# Shaping a minibinder against a Streptomyces DNA topoisomerase

Our target comes from an ATP-hydrolyzing DNA topoisomerase of Streptomyces, and its sequence is: MRVRVWTATRSSRSVVAFLDEHEGALVHPDVVGFERKEPRMAGTVEVALRWRHSREQRVRSFANCRPTLGGGTHEMGFRDGVTAAVNAYARERRLLAAADPDLSTDRICDGLTAVVSVRLDHPEFEGAIRDRLGNVAVRACVGQAVREHLGRSPFQGSAEDCSPSRCASLIRS

Our starting design, a minibinder of 73 residues, is: MDMFELLRELFKEFEEEVEKVSEEELEEVFEEYFDKVFDVVMNNTDDKADFNFVLIVVWTRSGRVLEKAKERN

Here is the predicted structure of the unmutated complex.
Amino acid sequence: MRVRVWTATRSSRSVVAFLDEHEGALVHPDVVGFERKEPRMAGTVEVALRWRHSREQRVRSFANCRPTLGGGTHEMGFRDGVTAAVNAYARERRLLAAADPDLSTDRICDGLTAVVSVRLDHPEFEGAIRDRLGNVAVRACVGQAVREHLGRSPFQGSAEDCSPSRCASLIRS
Amino acid sequence: MDMFELLRELFKEFEEEVEKVSEEELEEVFEEYFDKVFDVVMNNTDDKADFNFVLIVVWTRSGRVLEKAKERN
Repeated sequence: MRVRVWTATRSSRSVVAFLDEHEGALVHPDVVGFERKEPRMAGTVEVALRWRHSREQRVRSFANCRPTLGGGTHEMGFRDGVTAAVNAYARERRLLAAADPDLSTDRICDGLTAVVSVRLDHPEFEGAIRDRLGNVAVRACVGQAVREHLGRSPFQGSAEDCSPSRCASLIRS
Repeated sequence: MDMFELLRELFKEFEEEVEKVSEEELEEVFEEYFDKVFDVVMNNTDDKADFNFVLIVVWTRSGRVLEKAKERN
């Protein structure tokens, strides 16, 4: 109960700021985030993220307002999308030399605090305690949404629905 | 005067400096480099996406360089 009450009053941007408030210096000043309807997975995705000068990775994922402690296809898609976006930007701007290998997901996620939340019409949970999201289509949909938002103008991912009920359970400690 | 050319030159300088210093000095070398990058970005773009994304790319690339330097001691 304590966890649900705590998350009922916070946006995903506020969750990221709270989770990383005692980490190292900021890499960039803003919490980056978006919310997007994805008909191909019959649902919506909400992401918030920020990097700090740290080696810790704090990716927290949720499905239908429940923490997915075992991760799942939404968390996998998020990591895929961030990796693709960072490497694509680096290559496009020639910040990564043509002969250099792509930056790995582990390298990119160092210092990353993120909240990845999906709301699905028909969530499918896996694992012995059903703490992992298994919806196959979600991985590609979340990955594409993240890639498009992070690889384009900051005005791409405007929020369509930020009702308290949709954001109410994003945080569980 | 291209911002991205300045950023590429700063990275080359950073890589060279990393090769010259001890493991104890790596954090200071990185901090100086990152400050220069921040100044270049702040003075050369109004685009918030470029501002954030350049800093993210610089952070992630630098991590690889610093980790390789630590492995050589």

The binder has three helices, and the third makes most of the contacts. It lies across a target surface that includes Val27 and His28 in a loop, Trp51 in a strand, Tyr89 and Arg93 in a helix, and Leu95 in the loop just beyond. All the structures and binding effects we will see are computed, and none has been measured. Each round applies one or more mutations to the best design so far and compares the result with it.

## 1. Asn52Tyr and Arg61Lys

We begin on the third helix with Asn52Tyr and Arg61Lys. Asn52 rests against the target's His28. Arg61 lies along the target's Leu95 and Leu96 and hydrogen-bonds to the Leu95 backbone.

Taken together, these mutations are predicted to disfavor binding strongly. No reliable bound arrangement emerges, so we have no new contacts to inspect. Tyrosine may be too bulky here, or lysine may lack arginine's reach, but we cannot separate the two. We keep the starting design.

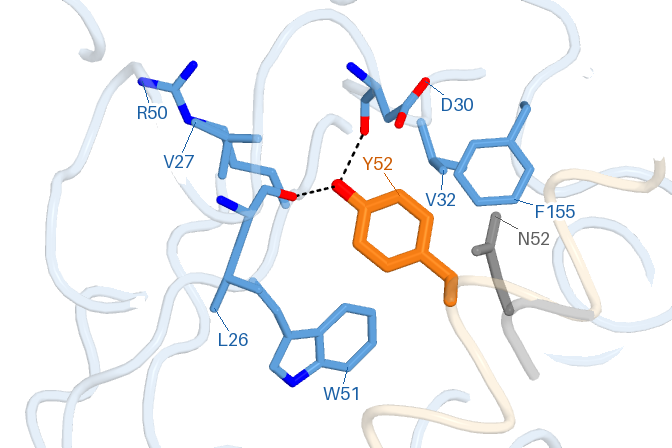
Asn52Tyr near the target's Val27, Asp30 and Trp51, with the old side chain in gray, the new one in orange and target residues in blue. Each close-up shows one of several predicted models, with close polar atoms joined by dashes; the discussion ignores those that don't recur across predictions.

## 2. Arg8His, Asp47Phe, Trp59Ser and Glu67Leu

Next come Arg8His, Asp47Phe, Trp59Ser and Glu67Leu. Arg8 hydrogen-bonds to the target backbone at Arg93 and Arg94, while Asp47 sits in a loop with no lasting contact. Trp59 covers the target's Val27, Trp51 and His53 and bonds to the Asp110 backbone. Glu67 forms a salt bridge with the target's Arg55.

When these mutations are introduced, the predicted complex is far weaker. Again the binder cannot be placed with confidence. Stripping a large ring and several polar groups at once probably costs too much, and we discard the set.

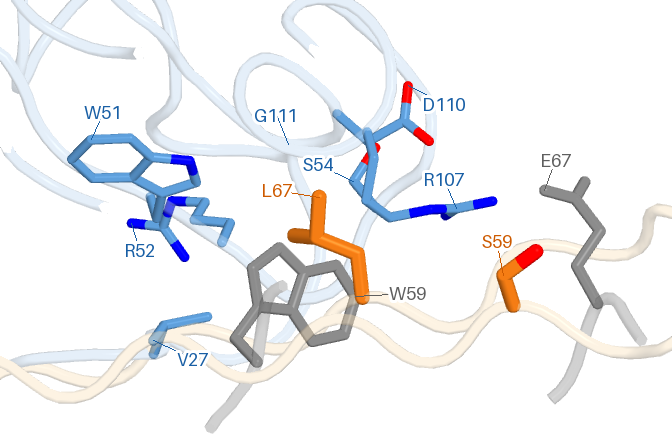
Trp59Ser and Glu67Leu, with the variant laid onto the earlier design's pose, alongside the target's Val27, Trp51, Arg107 and Asp110.

## 3. Val54Ala

Now a single mutation, Val54Ala. This valine, on the third helix, presses against the target's Tyr89.

Our summary for Val54Ala is a predicted improvement. The alanine only grazes Tyr89. Meanwhile the binder's Asn52 gains hydrogen bonds to the target's His28 and Asp30, although Lys48 gives up its salt bridge to Asp30 and Phe53 loses some packing. Perhaps the branched valine crowds the tyrosine, and a smaller side chain lets the helix settle. We carry Ala54 forward.

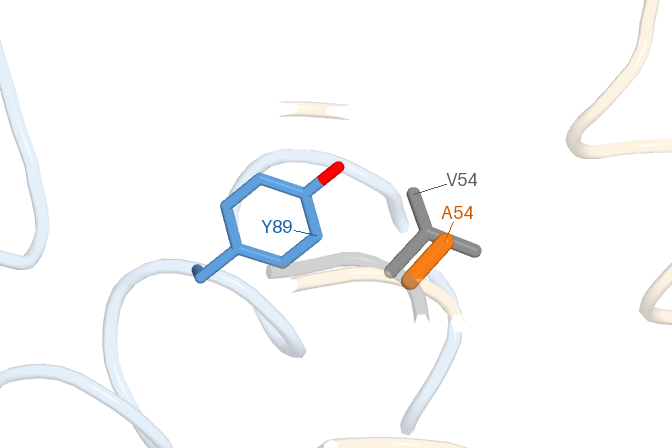
Val54Ala beside the target's Tyr89.

## 4. Trp59Lys and Thr60Val

Here the binder is altered by Trp59Lys and Thr60Val. Trp59 spreads over the target's Val27, Trp51, His53 and Ser54, and Thr60 touches the target's Ile108.

The binder's predicted grip is loosened. Lys59 keeps the bond to the Asp110 backbone but loses Trp51 and Ser54, and Val60 moves onto the target's Leu103 and Arg107. The binder shifts, and its Asn52 lets go of Asp30. Lysine may do too little to replace the ring, although either mutation could contribute. Neither is adopted here.

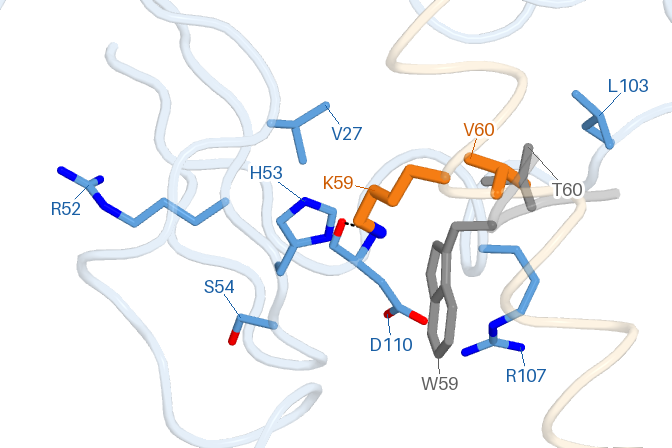
Trp59Lys and Thr60Val with the target's Val27, His53, Leu103, Arg107 and Asp110.

## 5. Phe4Leu, Leu7Gln, Phe30Met and Arg61Lys

Phe4Leu, Leu7Gln, Phe30Met and Arg61Lys span all three helices. Phe4, Leu7 and Arg61 converge on the target's Leu95. Phe4 also meets the target's Arg93, Arg61 reaches Leu96 and Leu103, and Phe30 leans on His53.

The predicted outcome for engagement of the target is a large loss, with no trustworthy placement of the binder. Weakening the nonpolar cover around Leu95 is a plausible cause. Notice that Arg61Lys has now appeared in two such collapses, which makes it suspect without isolating it. We stay with the round 3 design.

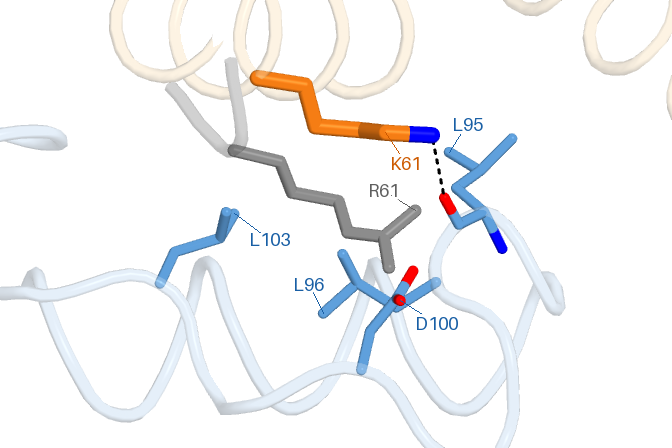
Arg61Lys near the target's Leu95, Leu96, Asp100 and Leu103.

## 6. Asp50Glu

Asp50Glu keeps the charge and lengthens the side chain by one carbon. Asp50, early in the third helix, hydrogen-bonds to the target's Tyr89 and forms a salt bridge with its Arg93.

The Asp50Glu substitution reduces predicted affinity for the target. Glutamate retains the salt bridge but loses the Tyr89 bond, and extra packing by the binder's Ala49 and Phe53 does not compensate. In this arrangement, the shorter acid seems better placed to serve both partners. Asp50 stays.

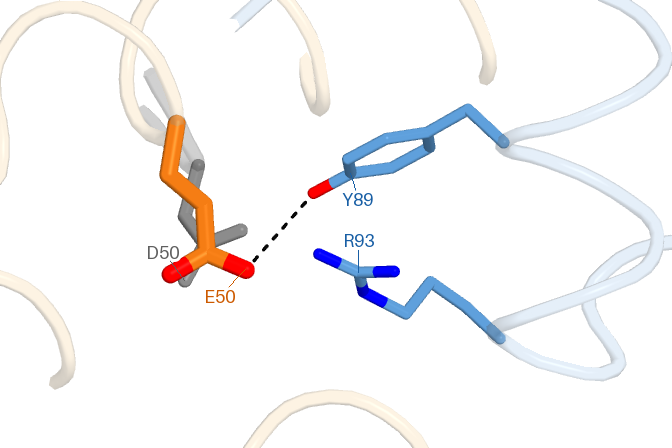
Asp50Glu with the target's Tyr89 and Arg93.

## 7. Arg61Leu and Arg64Tyr

Farther along that helix we have Arg61Leu and Arg64Tyr. Both arginines hydrogen-bond to the backbone of a target loop, Arg61 at Leu95 and Arg64 at Pro101 and Asp102.

Taken as a pair, the mutations appear to disfavor binding in the prediction. Leu61 still touches Leu95 but cannot make the bond. Tyr64 moves onto the target's Leu103 and Arg107 and bonds to Ser104 instead. Arginine is well suited to reaching exposed backbone carbonyls, and the new contacts apparently do not make up for those lost. We retain both arginines.

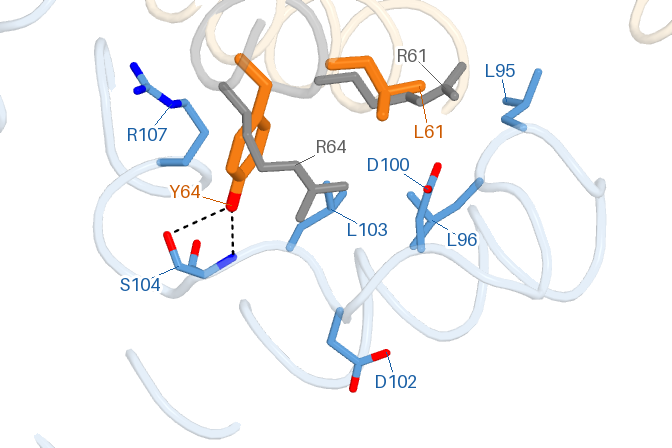
Arg61Leu and Arg64Tyr with the target's Leu95, Leu96, Leu103, Ser104 and Arg107.

## 8. Asp50Met

We return to position 50 with Asp50Met, putting an uncharged side chain where the aspartate engages the target's Tyr89 and Arg93.

When Asp50Met is introduced, the modelled complex is much weaker. Methionine hardly reaches either residue. Compare round 6: losing the hydrogen bond accompanies a plain setback, and losing the salt bridge as well accompanies a large one. We can infer that this spot favors an acid, and we leave methionine behind.

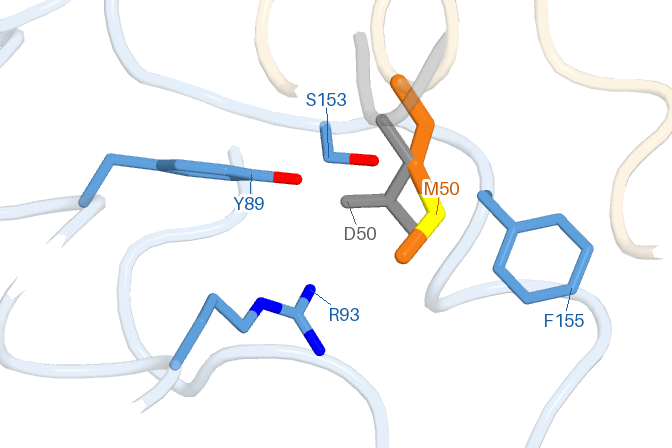
Asp50Met, with the old binder laid onto the new pose, near the target's Tyr89, Arg93, Ser153 and Phe155.

## 9. Asn52Asp and Trp59Arg

Consider Asn52Asp with Trp59Arg. Asn52 currently hydrogen-bonds to the target's His28 and Asp30, while Trp59 covers the patch around the target's Trp51 and His53.

The summary for this pair is a predicted setback. The binder shifts, Asp52 ends up against Trp51, and Arg59 bonds to the target backbone at Arg107 and Asp110. The binder's Phe30 and Phe34 both lose His53. Repulsion between the new aspartate and the target's Asp30 could be responsible, but neither mutation is tested alone. The round 3 design stands.

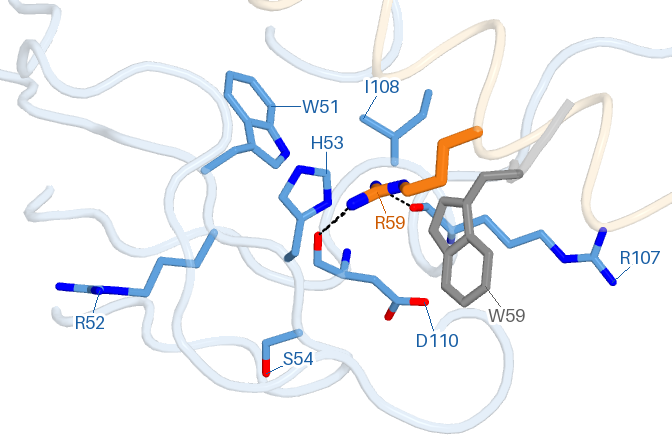
Trp59Arg among the target's Trp51, His53, Arg107 and Asp110.

## 10. Asn44Leu

This time the binder is altered by Asn44Leu, on the second helix, where the asparagine has no stable contact with the target.

The computed grip on the target loosens. Leucine makes no stable contact either, and the only difference we see is that the binder's Asn52 loses its bond to the target's Asp30 backbone. The contacts do not really explain this result. We keep Asn44.

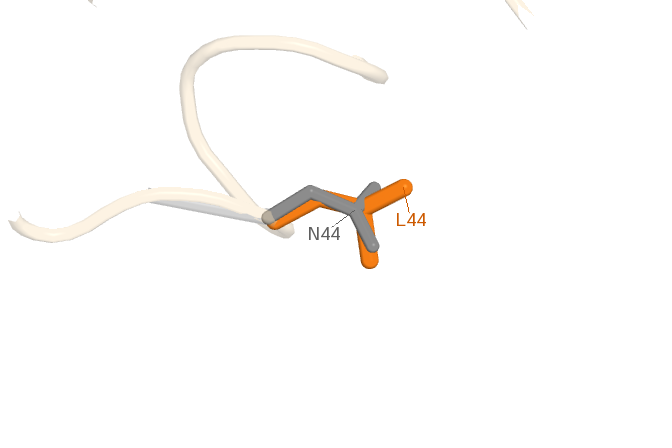
Asn44Leu, with the old binder laid onto the new pose and no target residue close enough to be drawn.

## 11. Phe53Leu and Thr60Val

Now Phe53Leu is paired with Thr60Val. Phe53 lies against the target's Tyr89 and Leu150, and Thr60 against its Ile108.

The predicted outcome for engagement of the target is an improvement. Leu53 keeps both partners with less bulk. Val60 touches Leu103 and Arg107 as well as Ile108, and the binder's Ala54 now rests on Tyr89. Asn52 loses its bonds to Asp30, so those are apparently dispensable.

Replacing threonine's hydroxyl with a methyl makes sense among nonpolar neighbors. Still, Val60 was also part of the setback in round 4, so we credit the pair and carry both forward.

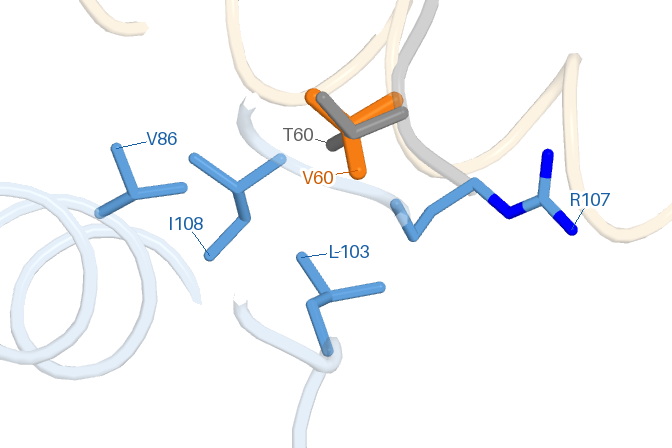
Thr60Val with the target's Val86, Leu103, Arg107 and Ile108.

## 12. Leu55Phe and Glu67Thr

Next we take Leu55Phe and Glu67Thr. Leu55 sits on the target's Val27 and His28, and Glu67 by now forms its salt bridge with the target's Arg107.

These substitutions reduce predicted affinity. Phe55 adds a contact with the target's Pro29, but Thr67 only brushes Arg107. Elsewhere, the binder's Asp50 loses its salt bridge to Arg93 and Trp59 loses Trp51. The added packing may be too little to pay for those losses. We hold on to the round 11 design.

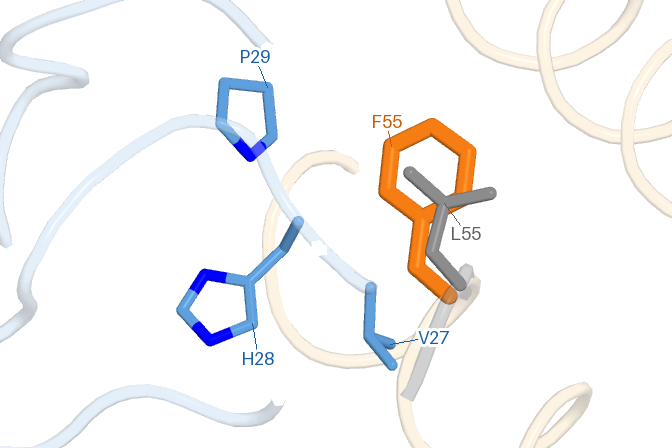
Leu55Phe beside the target's Val27, His28 and Pro29.

## 13. Leu53Tyr and Val60Gln

Leu53Tyr and Val60Gln bring in larger, more polar side chains. Leu53 contacts the target's Tyr89 and Leu150, and Val60 its Leu103, Arg107 and Ile108.

Taken together, they are expected to disfavor binding strongly. Tyr53 reaches the target's Val86 and Phe155 and bonds to the Leu150 backbone, while Gln60 bonds to the backbone of Arg107 and Ile108. But the binder shifts, with Ala54 leaving Tyr89 and Trp59 losing its bond to Asp110. One or both newcomers probably push the helix out of its seat, a reminder that new hydrogen bonds need not mean a better fit. Leu53 and Val60 remain.

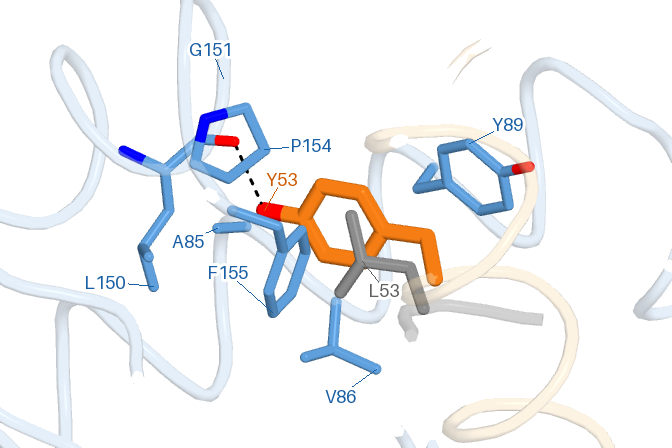
Leu53Tyr among the target's Val86, Tyr89, Leu150 and Phe155.

## 14. Lys48Pro, Ala49Ile, Asp50Glu and Trp59Arg

Lys48Pro, Ala49Ile and Asp50Glu remodel the start of the third helix, and Trp59Arg accompanies them. Lys48 again has a salt bridge to the target's Asp30, and Ala49 has no steady partner. Asp50 holds the target's Tyr89 and Arg93, and Trp59 covers the patch around His53.

When all four are introduced, the predicted complex is tighter. The binder shifts, and Pro48 settles on the target's His28 and Asp30, at a helix start where proline is usually comfortable. Ile49 finds the target's Val32, His149, Leu150 and Arg152. Glu50 bonds to Tyr89 without the Arg93 salt bridge. Arg59 bonds to the target's His53 and to its backbone at Arg52, Arg107 and Asp110.

Remember that Glu50 was a setback alone, and Arg59 was part of another. The new packing at 48 and 49 may position the helix so that both fit, though no single mutation can claim the gain. We carry all four forward.

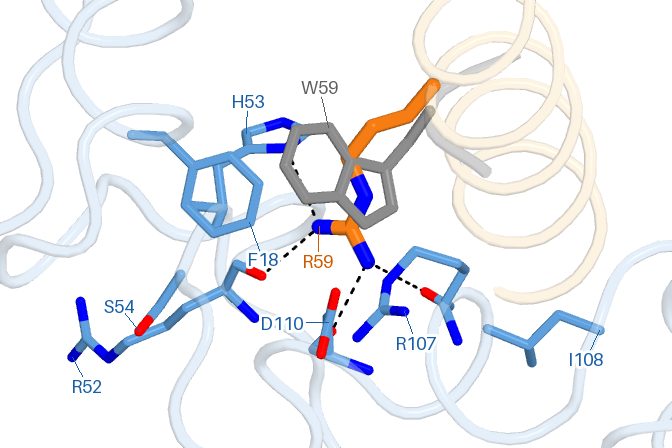
Trp59Arg with the target's Arg52, His53, Arg107 and Asp110.

## 15. Phe4Trp

Phe4Trp enlarges a ring on the first helix, where Phe4 now lies against the target's Tyr89 and Arg93.

The summary for Phe4Trp is a change predicted to be about neutral. Tryptophan hydrogen-bonds to Tyr89 and lies against the target's Arg93 and Leu95. Either ring seems to serve, and we keep phenylalanine.

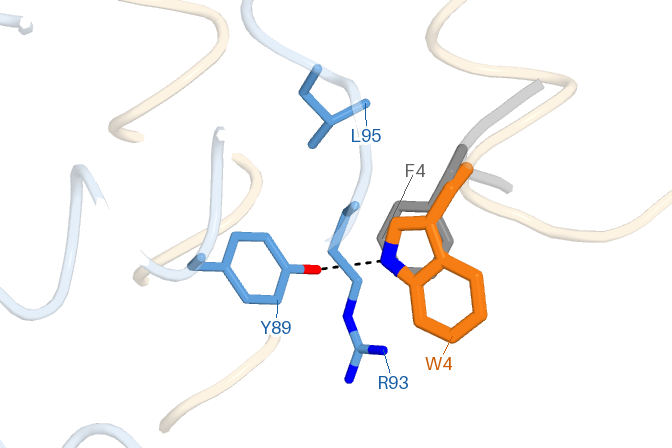
Phe4Trp with the target's Tyr89, Arg93 and Leu95.

## What this target wants

The best design overall comes from round 14, and it is predicted to bind far better than the start, with a confidently modelled interface. It carries Lys48Pro, Ala49Ile, Asp50Glu, Phe53Leu, Val54Ala, Trp59Arg and Thr60Val, and its sequence is: MDMFELLRELFKEFEEEVEKVSEEELEEVFEEYFDKVFDVVMNNTDDPIEFNLALIVVRVRSGRVLEKAKERN

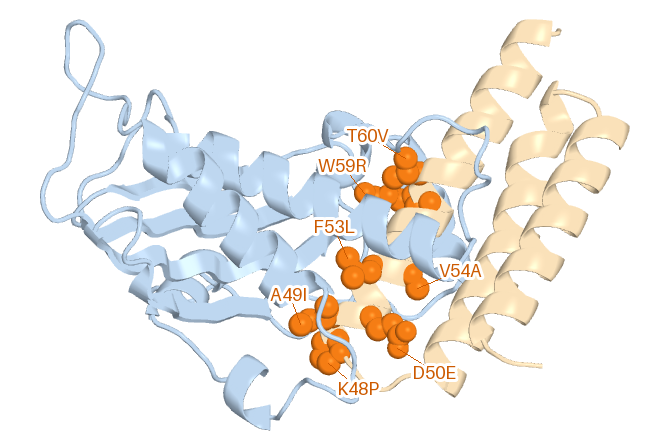
The whole final complex, with the target in pale blue, the binder in pale orange and the side chains that differ from the start as orange spheres.

The predictions favor a third helix with a compact, nonpolar face. Alanine at 54 leaves room for the target's Tyr89, and this is the only gain we can assign to one mutation. Leu53 sits by the target's Val86 and Tyr89, and Val60 by its Leu103 and Ile108. Pro48 and Ile49 seat the start of the helix, while Leu55, Ile56 and Val57 cover the target's Val27, Trp51 and Leu95 respectively.

Around that face, the predictions favor an acid at 50 that can bond to Tyr89, with the preferred length depending on its neighbors. Arginines at 61 and 64 hold the target's loop backbone, and arginine at 59 is favored only as part of the round 14 combination. On the first helix, an aromatic ring at 4, Leu7 and Arg8 cover the target from Tyr89 to Leu95.

The same predictions argue against methionine at 50, leucine at 44, larger polar side chains at 53 and 60 together, and combinations that replace Arg61. They also favor judging each mutation in its setting, because a side chain that is a setback in one design can belong to an improvement in another.